The binder covers a largely hydrophobic surface on a phospholipase from Bacillota, where one face of a helix meets neighbouring loops and charged side chains line the rim.

Target sequence, possibly one domain of the enzyme: MASKKRKTRCIFPGYKWCGPGCSGPGAPINQVDSCCMRHDKCLDSGRSKCQCDREFLRCLEPHINRYSESGKTAALIYDVMKLRTAFTCSGRKH

Starting 66-residue minibinder: LSENFIRFARIMLREFGASLDELDSEQRSLIRSIYKSFLEMNGLSDEDEDVDEDLFEDYVDNIANL

Folding the sequences together gives this model.
């Protein structure tokens, strides 16, 4: 069985919109997936990546928790995007 | 800090154009949290030896490019 290590895919089981190469079609499965869909559409709309990433963080924050799979998924995505924005969303160096 | 964490952190930060030495305490906390999620998702322990670096790279390729 061959592993597809360089191809993007929907990394979160059942999710439709979260991840590279993961842009539908279909309705998001939960509110976290809905945040991912809005982020994908923001990037497609020509708005800045930094603005879209900041809106993504704001969308995810209320869904973060340690008790549900979707809450843990939100926490992971939030932490990745928070780290990314520290270096790519710069008013100065980062 | 384990060797596995340092390897994972370097791969992750490379995607953002940063190095481990540049991080403040909040940023280190973020990358530790991301690493913990990686371990859980892959059924790994921080004490597992000789984890394939391709596994780190595959995970990072998918999660850093959301």
């Amino acid at each position: 069985m061959a592993s597809k290590k360089r191809k993007t895919r929907c990394i979160f089981p059942g999710y439709k919109w979260c991840g590279p190469g993961c842009s539908g079609p279909g309705a998001p499965i939960n509110q976290v997936d809905s945040c991912c869909m809005r982020h994908d559409k923001c990037l497609d709309s020509g708005r800045s990546k930094c603005q879209c990433d900041r809106e993504f963080l704001r969308c995810l924050e209320p869904h973060i928790n340690r008790y549900s799979e979707s809450g843990k998924t939100a926490a992971l995505i939030y932490d990745v995007m928070k780290l990314r924005t520290a270096f790519t969303c710069s008013g100065r160096k980062h | 800090l384990s060797e596995n964490f340092i390897r994972f952190a370097r791969i992750m930060l490379r995607e953002f154009g940063a190095s481990l030495d540049e991080l403040d305490s909040e940023q280190r906390s973020l990358i530790r949290s991301i690493y913990k999620s990686f371990l859980e998702m892959n059924g790994l322990s921080d004490e597992d030896e000789d984890v394939d670096e391709d596994l780190f790279e595959d995970y990072v390729d998918n999660i850093a490019n959301l």

The binder's first two helices lie against the target helix bearing Leu76, Val80, Leu83 and Phe87, while its third helix and tail reach the target loops around Ile11 and Cys18. All structures and outcomes here come from computational prediction and assessment of the interface, not from measurement. Each variant applies its swaps to the best design so far, initially the starting binder.

## Variant 1: positions 62 and 66

Swapping asparagine 62 to alanine and leucine 66 to glutamine is predicted to be tolerated, without gain. Ala62 still touches target Ile11 but loses a hydrogen bond to the Arg9 backbone. Gln66 trades packing against target Cys18 and Ile77 for contact with Met81 and a hydrogen bond to the Gly19 backbone.

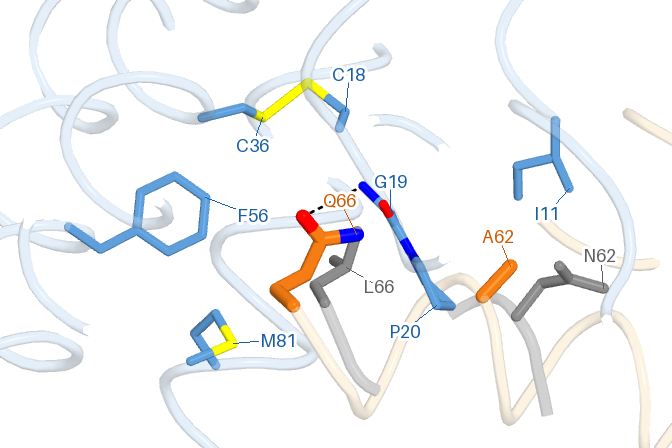
Asparagine 62 to alanine and leucine 66 to glutamine, with old side chains gray, new ones orange, and target residues, including Ile11, Gly19 and Met81, blue. Only one of the repeated predictions is pictured each time, with dashes for its possible hydrogen bonds; a bond that most other predictions lack is treated as absent in the text.

## Variant 2: positions 13 and 37

Changing leucine 13 to tyrosine and serine 37 to tyrosine is predicted to diminish binding. Leu13 grazes target Leu83 and Phe87, whereas Tyr13 finds no lasting contact. Tyr37 stays against target Leu76, but binder Ile63 loses that residue and target Phe12. The larger rings may disturb nearby packing, though neither is tested alone.

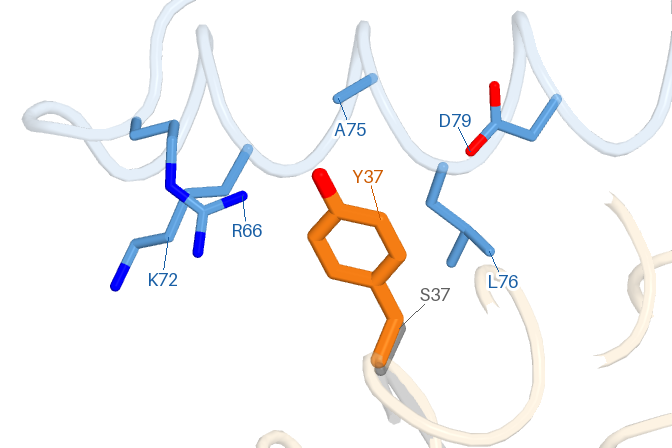
Serine 37 to tyrosine, near target Lys72, Leu76 and Asp79.

## Variant 3: position 66

Alone, leucine 66 to glutamine is expected to leave affinity about the same. The tail again exchanges target Cys18 and Ile77 for Met81 and a hydrogen bond to the Gly19 backbone, suggesting that the new contacts roughly repay the lost packing.

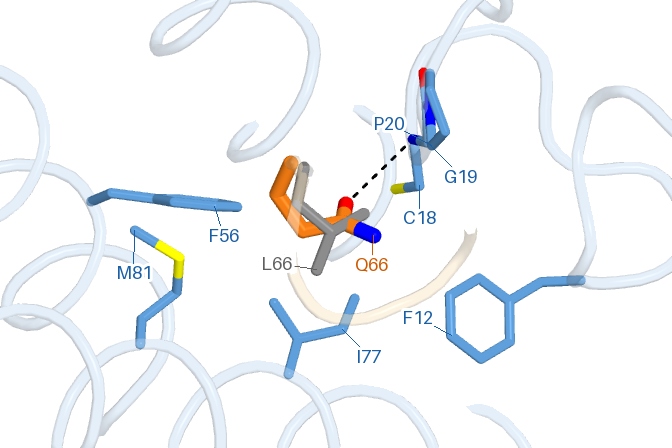
Leucine 66 to glutamine, among target Cys18, Gly19, Ile77 and Met81.

## Variant 4: position 34

Isoleucine 34 to valine, in the second helix, is predicted to be neutral. Both branched side chains rest against target Leu76, Asp79 and Val80, so isoleucine's extra carbon appears dispensable.

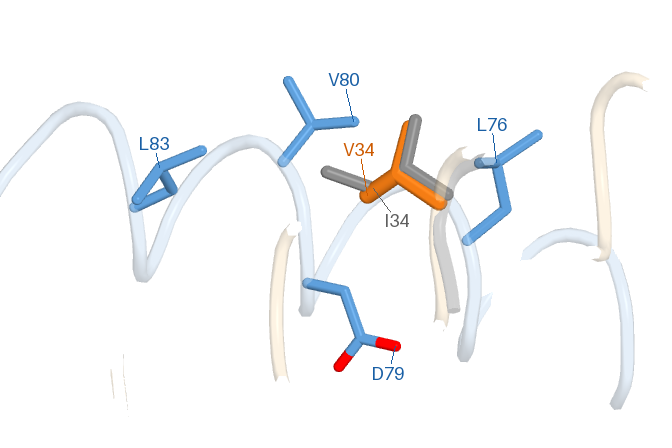
Isoleucine 34 to valine, facing target Leu76, Asp79 and Val80.

## Variant 5: positions 33 and 37

With serine 33 to arginine and serine 37 to tyrosine, the design is about as likely to bind, by the model. A salt bridge replaces the hydrogen bond from position 33 to target Asp79, and Tyr37 keeps contact with target Leu76. This hints that Tyr13 is the liability in variant 2, although Arg33 could be masking a cost of Tyr37.

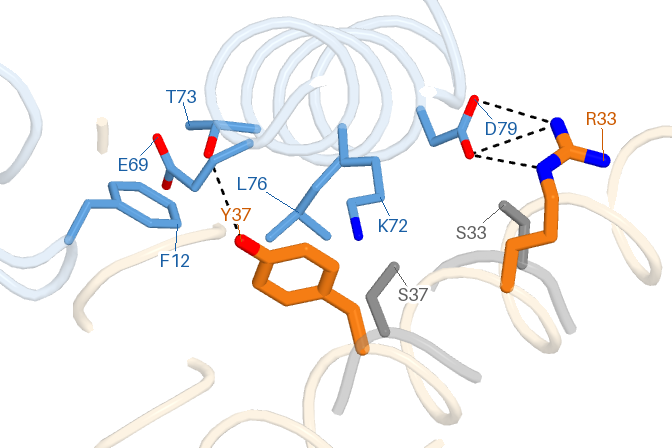
Serine 33 to arginine and serine 37 to tyrosine, beside target Lys72, Leu76 and Asp79.

## Variant 6: positions 3 and 58

The pairing of glutamate 3 to alanine and aspartate 58 to glutamate is predicted to make little difference. Neither residue at position 3 holds a target contact. Glu58 gives up the salt bridge to target Arg9 and only brushes Arg6 and Thr8, so that bridge may contribute little.

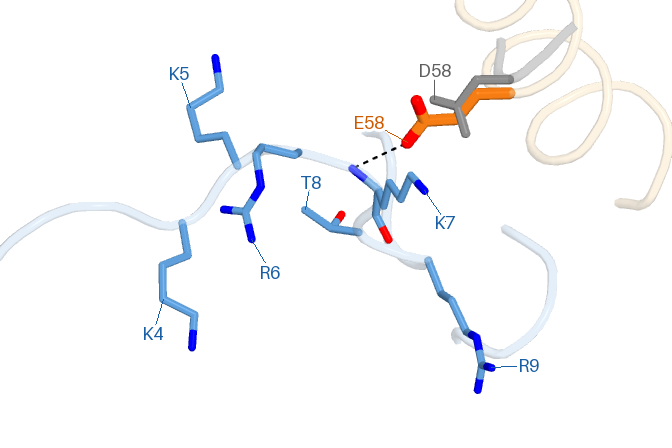
Aspartate 58 to glutamate, alongside target Arg6, Thr8 and Arg9.

## Variant 7: position 65

Asparagine 65 to tryptophan, in the tail, is predicted to be tolerated but no better. Despite its size, the ring only skims target Pro20 and Arg84, as asparagine does.

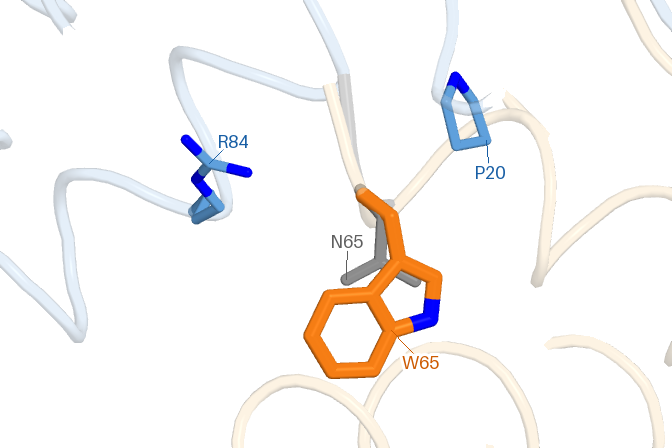
Asparagine 65 to tryptophan, near target Pro20 and Arg84.

## Variant 8: position 16

Little change in affinity is expected from phenylalanine 16 to methionine, in the first helix. Met16 keeps target Leu83 and Arg84 but loses Phe87, while binder Ile63 loses target Phe12 and Leu76. A flexible hydrophobic chain seems an adequate substitute for the ring.

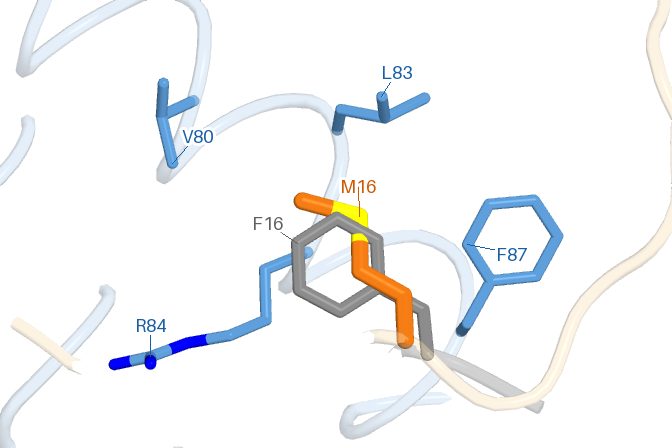
Phenylalanine 16 to methionine, with target Leu83, Arg84 and Phe87.

## Variant 9: positions 18 and 30

Together, alanine 18 to phenylalanine and leucine 30 to glutamine are predicted to be damaging. From its loop, Phe18 touches target Leu83 as well as Phe87, and binder Phe16 loses both. Gln30 retains target Lys82 and Leu83 but not Asp79. New contacts elsewhere, including binder Phe16 with target Val80, do not make up the difference. Competition between the rings, or a polar amide replacing a packed leucine, could be responsible.

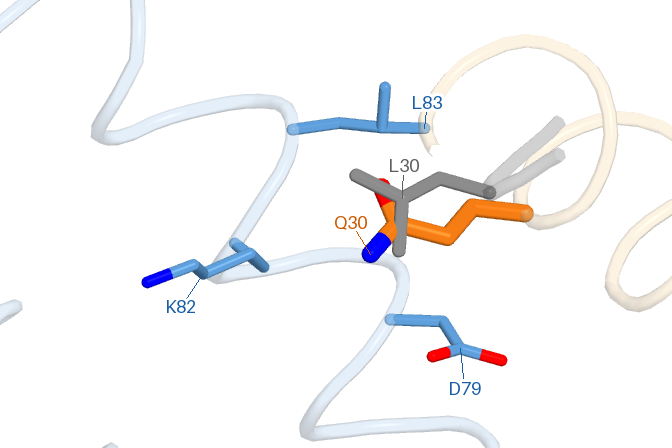
Leucine 30 to glutamine, facing target Asp79, Lys82 and Leu83.

## Variant 10: positions 46 and 58

Aspartate 46 to glutamate with aspartate 58 to glutamate is predicted to be neutral. Loop position 46 has no stable target contact either way. Glu58 again forfeits the salt bridge to target Arg9, further suggesting that it is expendable.

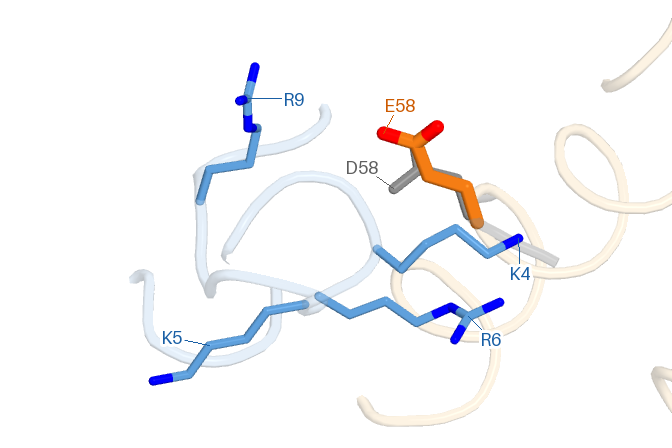
Aspartate 58 to glutamate, near target Lys5, Arg6 and Arg9.

## Variant 11: position 18

Alanine 18 to valine is predicted to be tolerated, and the starting binder remains the best design so far. Val18 preserves the contact with target Phe87. Elsewhere, binder Leu66 gains target Val80, while binder Phe16 and Ile63 shed some packing, with no evident net effect.

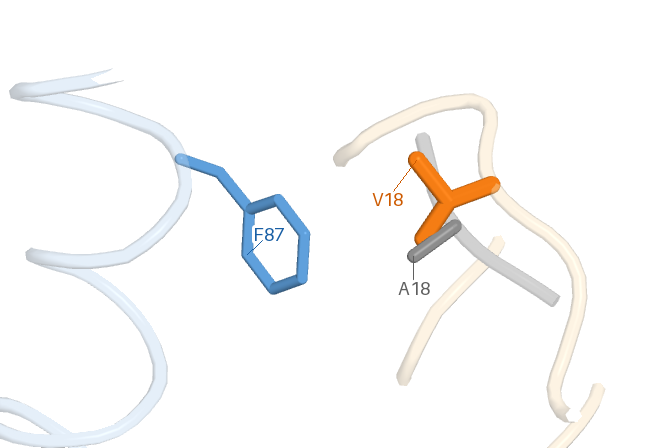
Alanine 18 to valine, beside target Phe87.

## Variant 12: position 37

Serine 37 to arginine is predicted to boost binding. Still resting on target Leu76, the longer side chain reaches Glu69 to form a salt bridge. That reach and charge plausibly outweigh its closeness to the positive target Lys72, the lost hydrogen bond from binder Ser33 to target Asp79, and reduced packing by binder Ile63. Arg37 is carried forward.

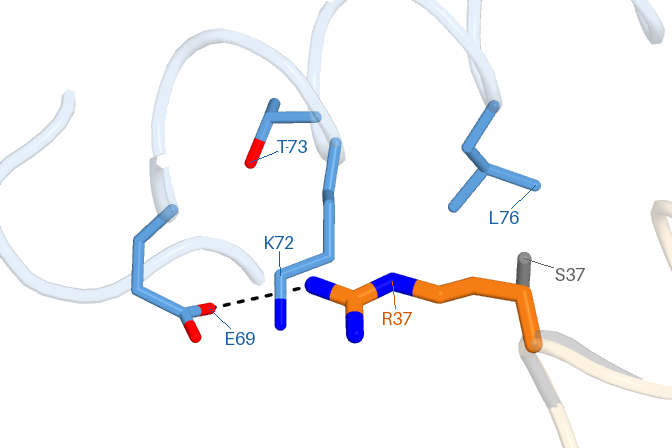
Serine 37 to arginine, among target Glu69, Lys72 and Leu76.

## Variant 13: position 66

On the Arg37 design, leucine 66 to glutamine is expected to leave affinity essentially unchanged, and is not kept. Gln66 leaves target Cys18 and Ile77 for Phe56 and Met81, hydrogen bonds to the Gly19 backbone, and uses its own backbone to bond with target His39. This site seems to accept either chemistry.

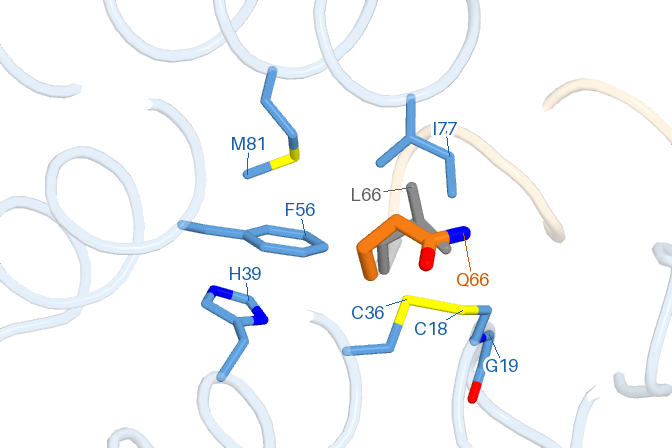
Leucine 66 to glutamine, with target Gly19, His39, Phe56 and Met81.

## Variant 14: positions 37 and 54

Swapping arginine 37 to aspartate and aspartate 54 to glutamate is expected to reduce affinity. Asp37 still meets target Leu76, but loses the Glu69 salt bridge and puts a negative charge near target Asp79. Position 54, paired with target Lys5 in the starting model, has no persistent contact here before or after the swap. The charge reversal is therefore the likelier cause, though it is not isolated.

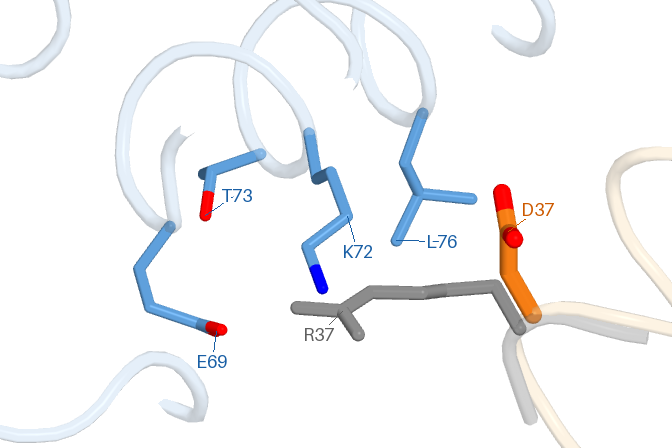
Arginine 37 to aspartate, facing target Glu69, Lys72 and Leu76.

## Variant 15: position 59

Tyrosine 59 to phenylalanine, in the third helix, is predicted to be advantageous. The ring keeps target Ile11 and adds Leu76, although binder Phe16 loses target Phe87. Removing the hydroxyl probably lets the ring settle more easily between two nonpolar side chains. Phe59 joins Arg37 in the best design so far.

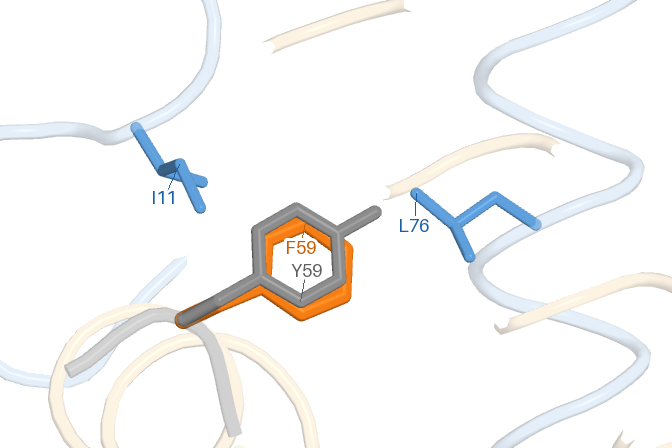
Tyrosine 59 to phenylalanine, with target Ile11 and Leu76.

## Variant 16: position 61

Aspartate 61 to tyrosine leaves the design about as likely to bind, by the model, and is not retained. Where aspartate hardly reaches target Pro20, tyrosine lies against Arg6, Thr8 and Pro20, and binder Asn62 also gains that proline. The contacts do not explain the lack of benefit.

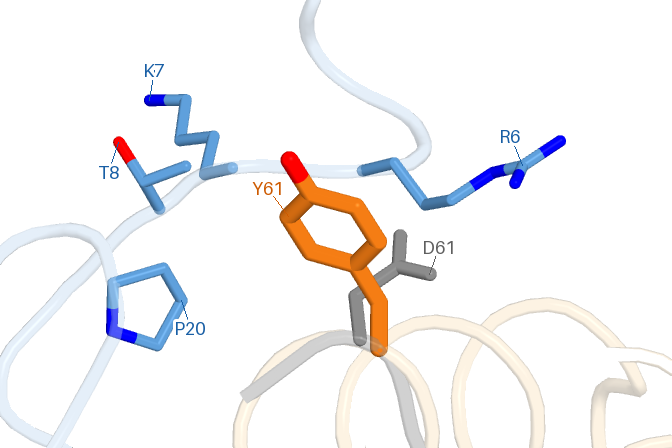
Aspartate 61 to tyrosine, near target Arg6, Thr8 and Pro20.

## Variant 17: position 22

Glutamate 22 to aspartate is predicted to be neutral and is set aside. The shorter loop residue makes fuller contact with target Phe87, but a carboxylate probably gains little from an aromatic neighbour.

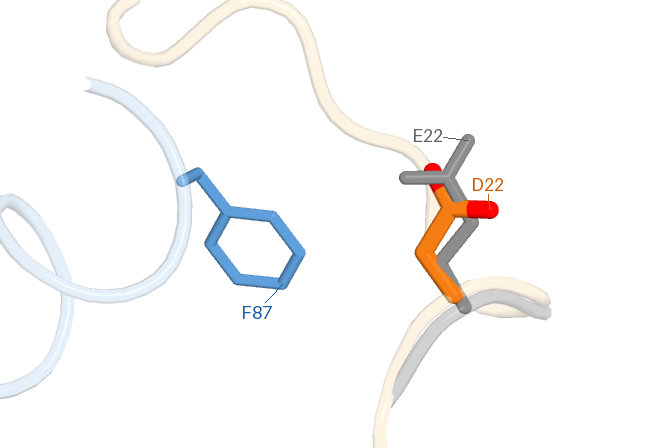
Glutamate 22 to aspartate, beside target Phe87.

## Variant 18: positions 62 and 63

Asparagine 62 to leucine combined with isoleucine 63 to phenylalanine is expected to enhance affinity. Leu62 adds packing against target Arg9 to the existing Ile11 contact. Phe63 keeps target Leu76 and exchanges Phe12 and Val80 for Ile11 and Ile77. Binder Phe59 and Leu66 lose target Ile11 and Met81, respectively. More hydrophobic cover around target Ile11 may explain the gain, but neither swap can be credited alone. Both are carried forward.

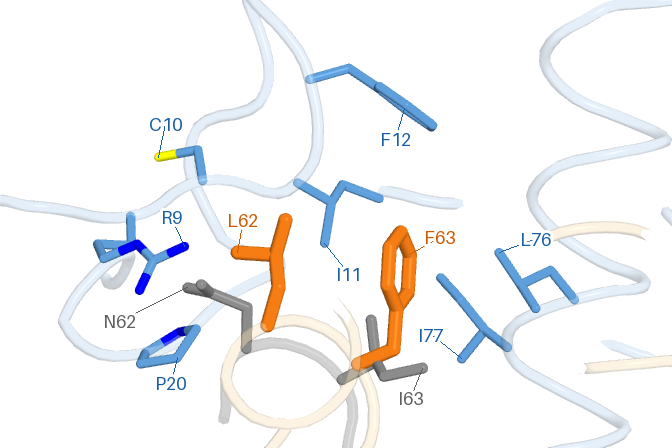
Asparagine 62 to leucine and isoleucine 63 to phenylalanine, among target Arg9, Ile11, Leu76 and Ile77.

## Variant 19: positions 58 and 65

With aspartate 58 to asparagine and asparagine 65 to leucine, the design is far less likely to bind, by the model. Position 58 loses its charge and a faint contact with target Arg9. Leu65 settles against target Pro20 instead of grazing Arg84. Binder Leu66 trades target Phe56 for Ile11, and binder Phe63 gains target Val80. A shifted tail or weaker attraction to the basic target loop may contribute, but these modest changes do not readily explain so large a drop.

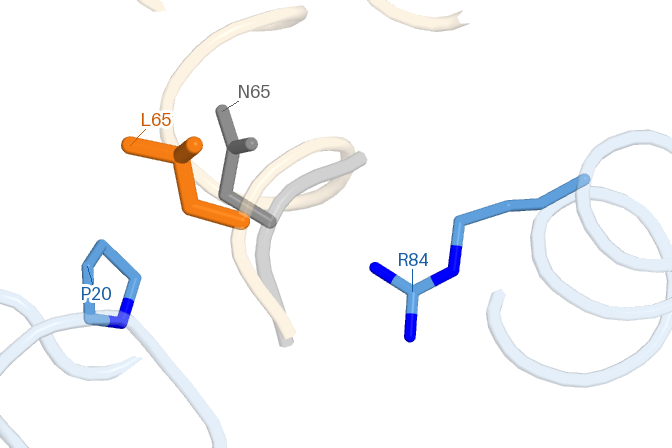
Asparagine 65 to leucine, near target Pro20 and Arg84.

## The resulting design

Variant 18 is the best overall and is far more likely to bind, by the model, than the starting binder. It carries serine 37 to arginine, tyrosine 59 to phenylalanine, asparagine 62 to leucine and isoleucine 63 to phenylalanine.

Final sequence: LSENFIRFARIMLREFGASLDELDSEQRSLIRSIYKRFLEMNGLSDEDEDVDEDLFEDFVDLFANL

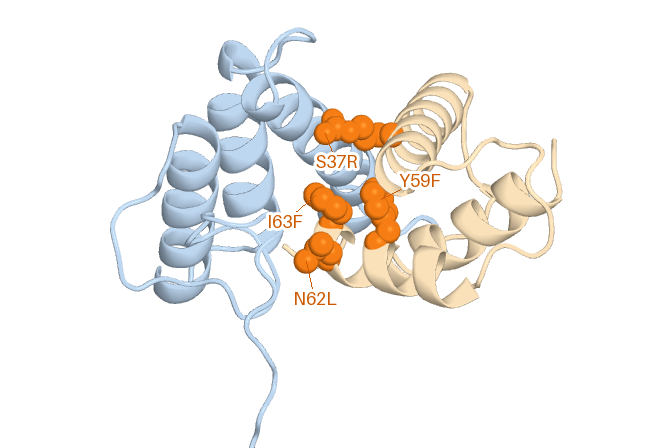
The whole final complex, with the target pale blue, the binder pale orange and side chains that differ from the start as orange spheres.

## What the target wants from a binder

The predictions favor hydrophobic side chains on the binder's third helix, with Phe59, Leu62 and Phe63 together covering target Ile11, Leu76 and Ile77. At binder position 37 they favor a long, positive side chain. Arginine initially pairs with target Glu69, but in the final model it lies along Lys72 and Leu76 and hydrogen bonds to the Lys72 backbone, so its value may not depend on one salt bridge.

The rest of the modelled interface is mostly nonpolar. Binder Leu13, Phe16, Leu30, Ile31 and Ile34 cover the patch around target Val80 and Leu83, binder Ala18 and Leu23 meet target Phe87, and binder Met41 meets target Phe12. Binder Leu66 nestles against target Cys18, Phe56 and Ile77, while its backbone and that of binder Ala64 hydrogen bond to target Arg84. Methionine at binder position 16, valine at 18 or 34, and glutamine at 66 are each predicted to be tolerated, while large rings at 61 or 65 add nothing evident.

The predictions disfavor a negative charge at binder position 37, seen only alongside Glu54, and the binder pairs Tyr13 with Tyr37, Phe18 with Gln30 and, most strongly, Asn58 with Leu65. Overall, they favor well-fitted nonpolar packing at the centre of the site, with arginine at its charged edge, over simply adding bulk or contacts.